Biochemist: This site on a cyanobacterial alpha-mannosidase is mostly loop, with hydrophobic side chains lying among charges and exposed backbone. How does a binder cover the greasy parts without stranding polar groups away from water?

The target sequence is: MIRYRQPLTIWGIGLSMAISLPAIAQSSNFKTLTLDNQTTAGMMMGSTGGTTSLPAIVGNSDRQKQKCLGFGDPSPDHTLVLKRPFSSLSIRVDSGGADTTLLISGPGGVRCADAGDAGGDVRLQQDTWEPGTYQIWVGTVSPNTNRDYRLVVRGN

The starting design, an 89-residue minibinder, is: ESEEEKEYRESMKELKKFVESLSEEKLEKLRKKGGKELIDEHLKKIKKGLEIFEAFENGEISKIVSLEEYRKYGISPDNYKTFLEKALK

Predicted starting complex, target first:
Amino acid sequence: MIRYRQPLTIWGIGLSMAISLPAIAQSSNFKTLTLDNQTTAGMMMGSTGGTTSLPAIVGNSDRQKQKCLGFGDPSPDHTLVLKRPFSSLSIRVDSGGADTTLLISGPGGVRCADAGDAGGDVRLQQDTWEPGTYQIWVGTVSPNTNRDYRLVVRGN
Amino acid sequence: ESEEEKEYRESMKELKKFVESLSEEKLEKLRKKGGKELIDEHLKKIKKGLEIFEAFENGEISKIVSLEEYRKYGISPDNYKTFLEKALK
């Protein structure tokens, strides 16, 4: 009597790890920003909101073992395309002080940031960005927090 | 046990401890600040996630899915703990 094993869980395990990743990266709710030798900065507009736990999508911790936090839309809010390596990027969310978070998935792994105990507009500044496509989620510490924002990116 | 599994287990224990420490007064404060329906919905999800976690810890769940694999789909304990802590402030 076989069974099916259980069932329930079997699907989630294999698919969410490897096979589904390309499908996740296909859709962005918002614009794509492309940086290259001529364009090293830019901005995108967006809004927060939603009830999805974003760490369920990108992982509970990032490449530096920082905790990933935030609630938002399960689809990426923005896509960032780097046509060449960048030695550093500064990424910030200007929301007027909402307690925001950033979750980024792409070459080199996951990068996460939040505004700590003080809260407010999140900023991430990290080195060593490989060329390629990055998916960006802008979250909030509390679910269902609807705020318009600018996502500002500067690179070297 | 991987480092990610250790971290998840530790964070789930911290969430459990935090939720178990909530008095009726703090629960009502959360409901008042965050809205009763929203808060109760998330508390329900947290309780369910903690039940499943305890089943892993007690050896009650089949070896079809390990805690390492479950952590990818289960609740995000640090996210919920941070949300509730800030809502109580």

Structural biologist: All the structures and binding outcomes here are computed, and none is measured. At the start, the binder works mainly through helix 5. Its N79, Y80, T82 and F83 cover a patch formed by target P55, L69, F71 and P143, while its D78 and K86 form salt bridges with target K67 and D99.

Biochemist: What does N79E do in that helix?

Structural biologist: It is expected to hurt badly. Binder N79 hydrogen-bonds to target S53 and the backbone of G70, while nestling against P55, L69 and F71. The mutant cannot be placed reliably on the target. I infer that glutamate, longer, charged and lacking the amide's donor group, fits that niche poorly.

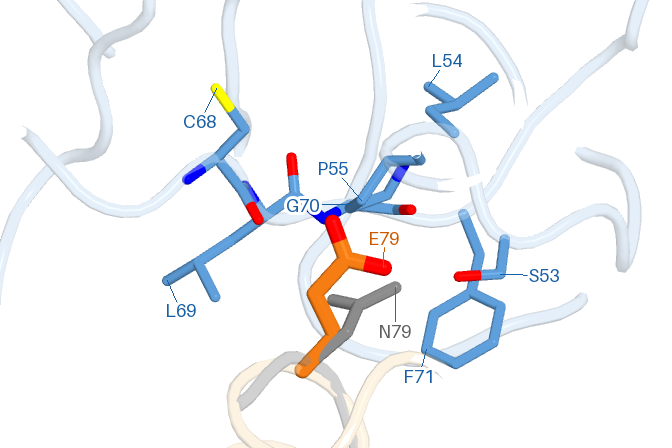
N79E is laid onto the earlier pose, with the old side chain gray, the new one orange, and target residues including S53, G70 and F71 blue. The close-ups each come from a single predicted structure, whose polar contacts are dashed; a bond that most other predictions lack is treated as absent in the text.

Biochemist: And D78N, next door?

Structural biologist: That mutation is expected to hurt. Asparagine still lies against target K67, but the salt bridge is gone. Since the two side chains are similar in size, the charge is probably what matters.

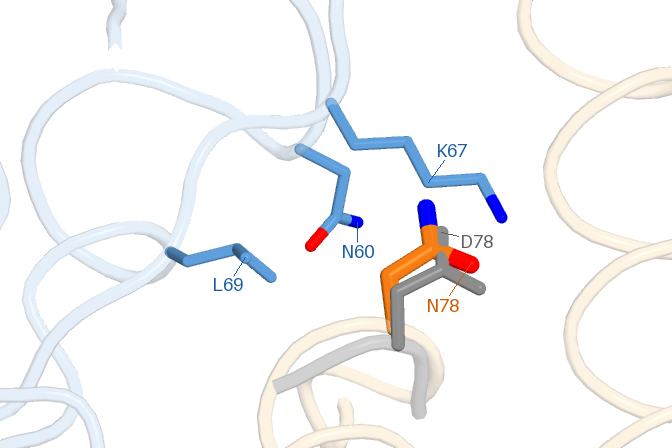
D78N is shown with target N60, K67 and L69.

Biochemist: How does N79I fare?

Structural biologist: It is expected to hurt severely, and no trustworthy pose emerges. Isoleucine is hydrophobic like much of the patch, but its branched side chain cannot replace the hydrogen bonds to target S53 and G70, and may fit awkwardly too.

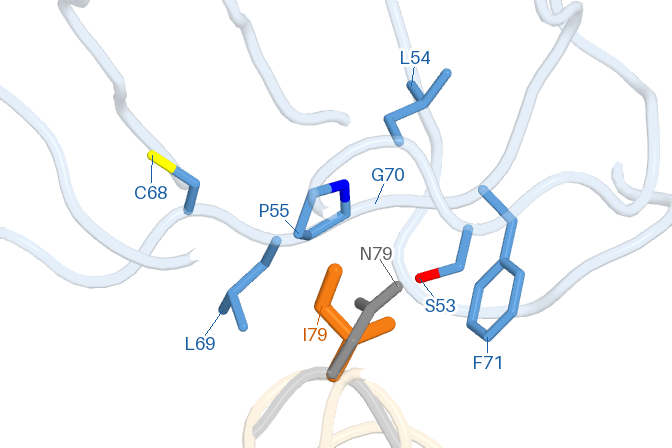
N79I is laid onto the earlier pose among target S53, P55, G70 and F71.

Biochemist: What about T82Y, also in helix 5?

Structural biologist: This is expected to help, and the mutant becomes the running best. Threonine rests on target L69. Tyrosine keeps that contact, reaches target V141 and hydrogen-bonds to the backbone of G116, so a large ring with a polar tip seems to suit this mixed surface. The binder also moves, gaining hydrogen bonds from its S76 to target N60 and from its K86 to the target's D117 backbone.

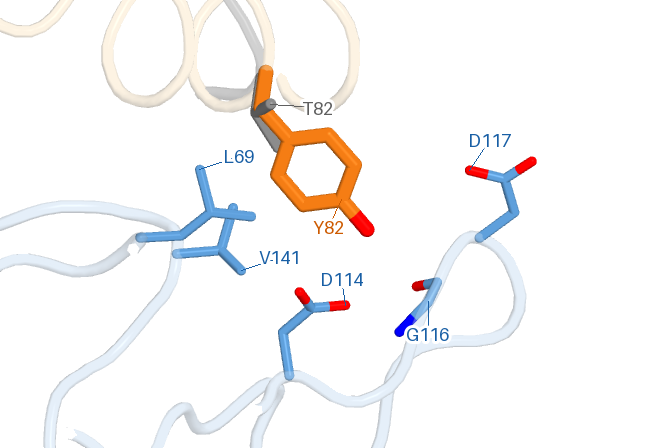
T82Y is shown with target L69, G116, D117 and V141.

Biochemist: With Y82 carried forward, what do S76A and F83M do?

Structural biologist: Together they are expected to hurt. In the binder loop, A76 stays against target P55 but loses the hydrogen bond to N60. In helix 5, M83 keeps the phenylalanine's contacts with target F71 and P143 but lets go of S142. Binder Y80 meets target S53 in the altered pose. Either the lost hydroxyl or the lost ring could be responsible.

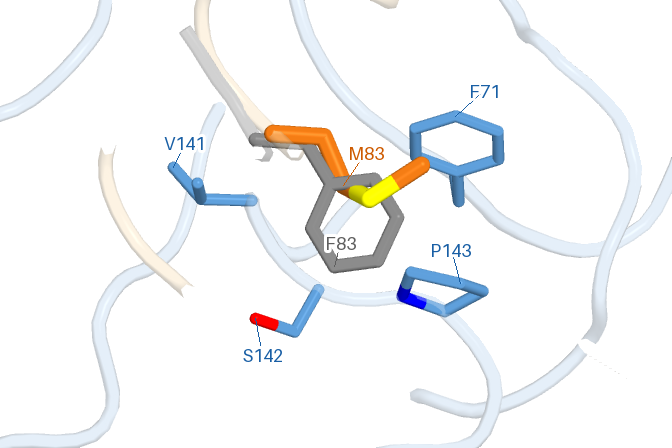
F83M is shown with target F71, S142 and P143.

Biochemist: And L38S in helix 3, with Y73I in helix 4?

Structural biologist: The pair is expected to hurt. Binder L38 leans on target T51 and P143, and binder Y73 grazes target A56 and I57, whereas neither replacement holds a contact. As the pose changes, binder H42 leaves target F71 and binder R71 loses its backbone hydrogen bond to target N60. A new salt bridge from binder K89 to target D117 apparently cannot compensate.

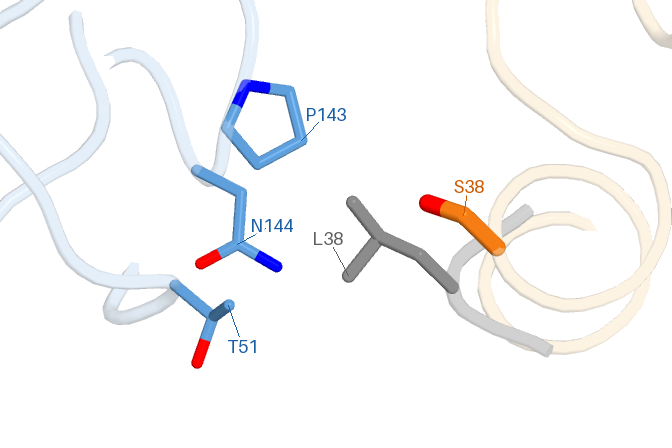
L38S is shown with target T51, P143 and N144.

Biochemist: What happens with I75L and D78R?

Structural biologist: They are expected to hurt greatly. Binder loop residue 75 only brushes target N60, before and after. Arginine gives up the salt bridge and sits loosely near target K67 in a shifted pose. Placing like charges together is the likely problem, consistent with D78N, though this mutant doesn't separate its mutations.

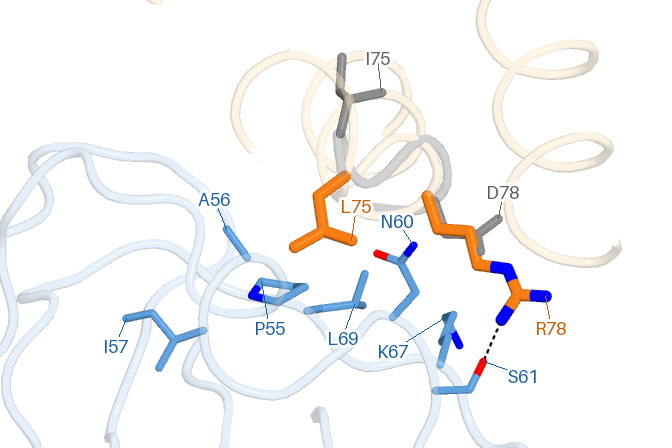
D78R and I75L are shown with target N60, S61, K67 and L69.

Biochemist: How about L27I with H42Q?

Structural biologist: They are expected to make little difference, so neither is kept. Binder position 27, in helix 2, has no lasting contact either way. In helix 3, the histidine's packing against target F71 gives way to glancing contacts with T51, F71 and P143 as the binder resettles.

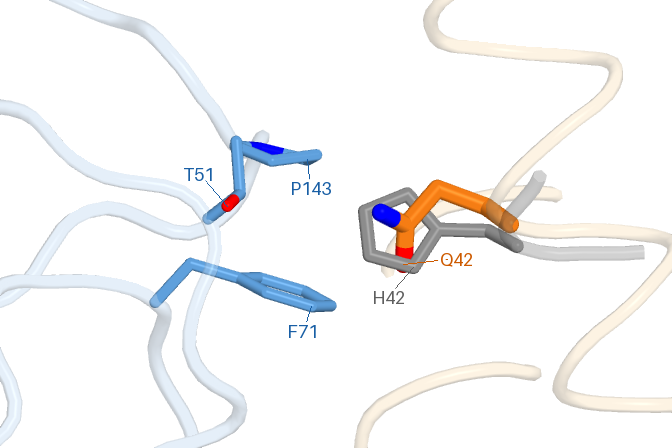
H42Q is shown with target T51, F71 and P143.

Biochemist: And L38V with N79I?

Structural biologist: That combination is expected to hurt badly. There is no dependable pose from which to read new contacts. Valine shortens a side chain that reached target T51 and P143, but N79I gave a similar result alone, so we learn little about L38V.

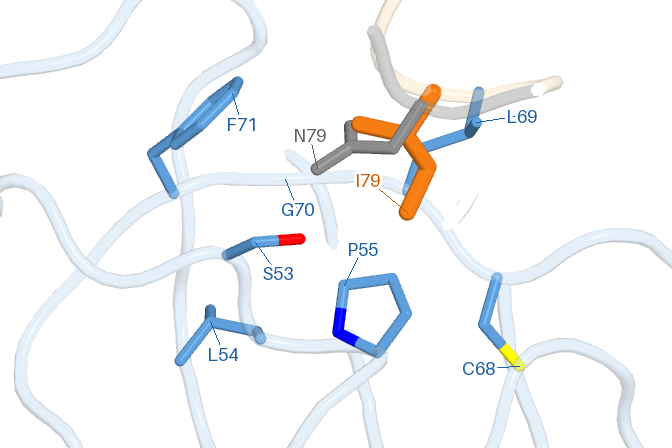
N79I is laid onto the earlier pose beside target S53, L69, G70 and F71.

Biochemist: What does H42Q do alongside I64D?

Structural biologist: This pair is expected to help, and both mutations enter the running best. Binder residue 42 trades target F71 for P143, and binder Y80 gains contact with target S53. Position 64, in the binder's helix 4, has no persistent contact as either residue. H42Q was neutral when paired with L27I, so I can't credit it alone, and the contacts don't show what D64 adds.

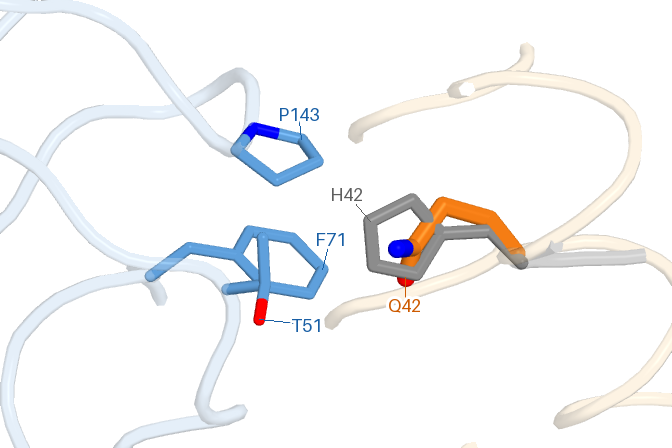
H42Q is shown with target T51, F71 and P143, with the old binder laid onto the new pose.

Biochemist: From there, what about Y8F and I61V?

Structural biologist: They are expected to leave binding about the same. Binder residue 8, in helix 1, skims target N60 with or without its hydroxyl, and binder loop residue 61 holds no contact in either form. The pose moves and binder S76 loses its hydrogen bond to target N60, at no evident cost. The running best stands.

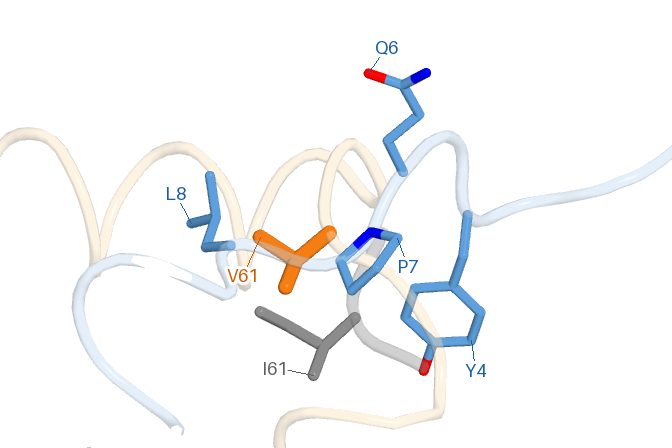
I61V is shown with target Y4, Q6, P7 and L8.

Biochemist: And I52F, in helix 3?

Structural biologist: It is expected neither to help nor to hurt, and isn't retained. Neither side chain engages the target consistently. Again a shift breaks the bond between binder S76 and target N60, which suggests that this bond is dispensable.

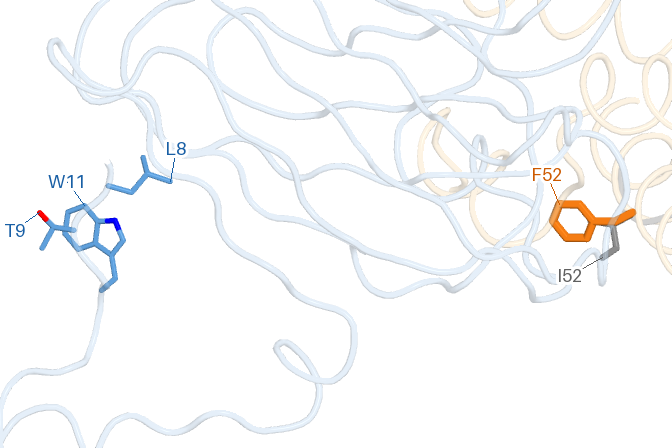
I52F is shown with target L8, T9 and W11.

Biochemist: What comes of N79A with F83S?

Structural biologist: These are expected to hurt. Alanine still touches target P55, L69 and F71 but loses the hydrogen bonds to S53 and G70. Serine exchanges the ring's packing for a hydrogen bond to the target's V141 backbone. The binder shifts, parting its S76 from target N60 and its Y80 from target S53. The predicted loss is milder than with N79E or N79I, perhaps because alanine at least fits the space.

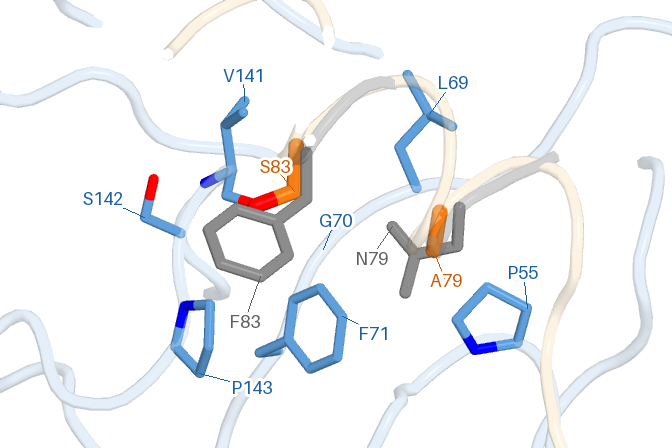
N79A and F83S are shown with target P55, L69, F71, V141 and P143.

Biochemist: How do V65M and Y80S turn out?

Structural biologist: They are expected to hurt a great deal. Binder Y80 lies against target S53 and F71, and serine maintains neither contact. Binder residue 65, in helix 4, has no stable contact before or after. I suspect the missing ring, although methionine could disturb the binder internally.

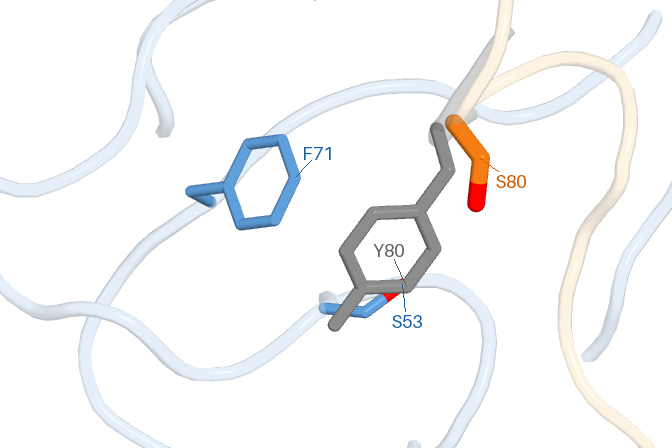
Y80S is shown with target S53 and F71.

Biochemist: What about S76L by itself?

Structural biologist: It is expected to hurt sharply. Leucine still meets target P55, but the hydrogen bond to N60 goes and the pose changes. Other mutants lose that bond harmlessly, so the likelier cause is too much bulk where the binder loop approaches the target.

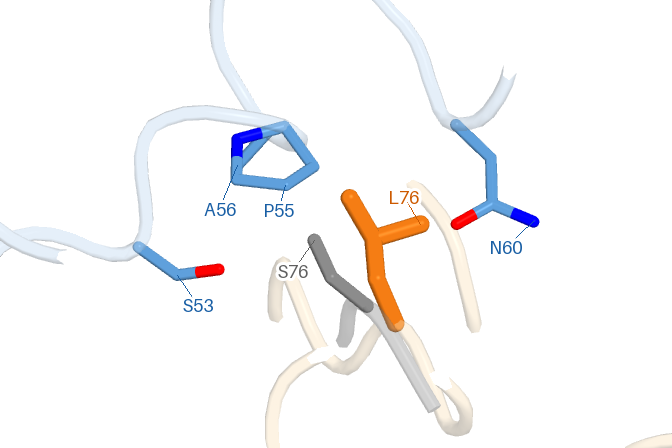
S76L is shown with target S53, P55, A56 and N60.

Biochemist: And Q42D?

Structural biologist: This one is expected to hurt severely. Glutamine rests on target P143, while aspartate finds no steady partner. The binder repositions, its E7 gaining a hydrogen bond to target S61 and its S76 losing the one to target N60. Histidine and glutamine both reach the hydrophobic patch, and a short, charged side chain probably suits it less.

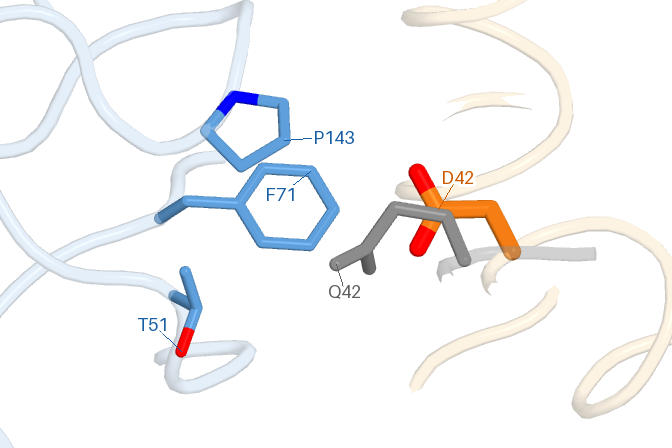
Q42D is shown with target T51, F71 and P143.

Biochemist: What do I75F and Y80H do?

Structural biologist: They are expected to help greatly, giving a new running best. Binder F75 lightly touches target S53 and A56, where isoleucine had no regular contact, and binder H80 preserves the packing against target S53 and F71. In the shifted pose, binder G74 and S76 make backbone hydrogen bonds with target S53, and binder Q42 meets target F71. Meanwhile binder Y82 loses its bond to target G116, and binder K86 its contact with target V141. Better seating of the loop may explain the gain, but neither mutation is isolated.

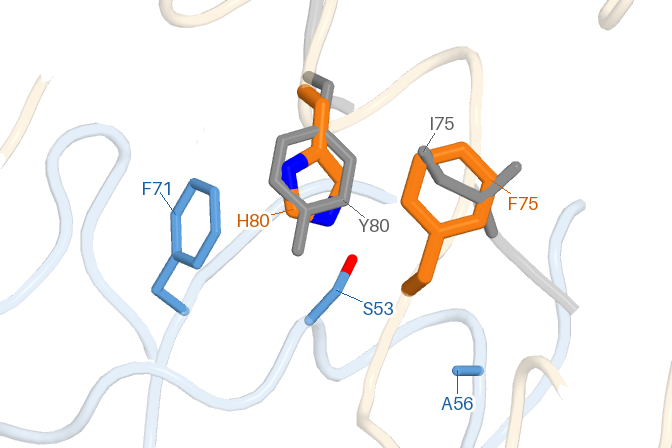
Y80H and I75F are shown with target S53, A56 and F71.

Biochemist: Which design comes out best overall?

Structural biologist: That one, which carries H42Q, I64D, I75F, Y80H and T82Y. It is predicted to bind far better than the start, with a confidently modelled interface.

Its sequence is: ESEEEKEYRESMKELKKFVESLSEEKLEKLRKKGGKELIDEQLKKIKKGLEIFEAFENGEISKDVSLEEYRKYGFSPDNHKYFLEKALK

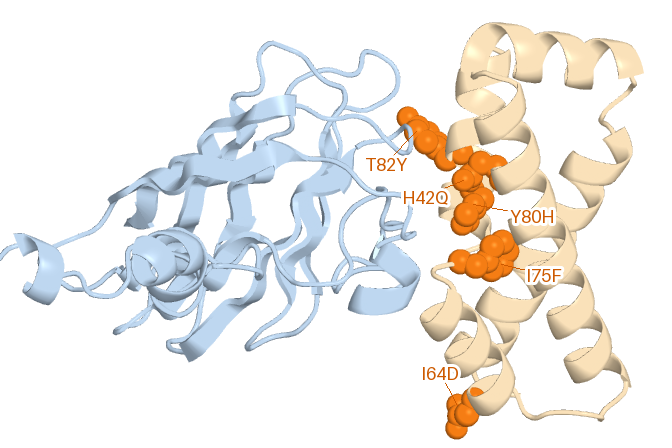
The whole final complex is shown with the target pale blue, the binder pale orange and the side chains that differ from the start as orange spheres.

Biochemist: So what does this target want from a binder?

Structural biologist: The predictions favor a helix 5 that covers the hydrophobic patch while satisfying the polar groups around it. Binder position 79 does best as asparagine, bonding to target S53 and G70, and position 78 as an acid facing target K67. Tyrosine is preferred to threonine at binder 82, spanning target L69 and V141. Rings at binder 80 and 83 appear to suit target F71, though that evidence comes from paired mutations. Binder K86 pairs with target D99, but is never varied.

Around that helix, the predictions favor a small serine at binder 76, in a loop whose backbone can reach target S53, and F75 together with H80. Leucine at binder 38 and an uncharged side chain such as glutamine at 42 cover target P143 and F71. They disfavor replacing the binder's amide at 79, removing or reversing the charge at 78, adding bulk at 76, putting aspartate at 42, and probably trimming 38, 80 or 83 to serine.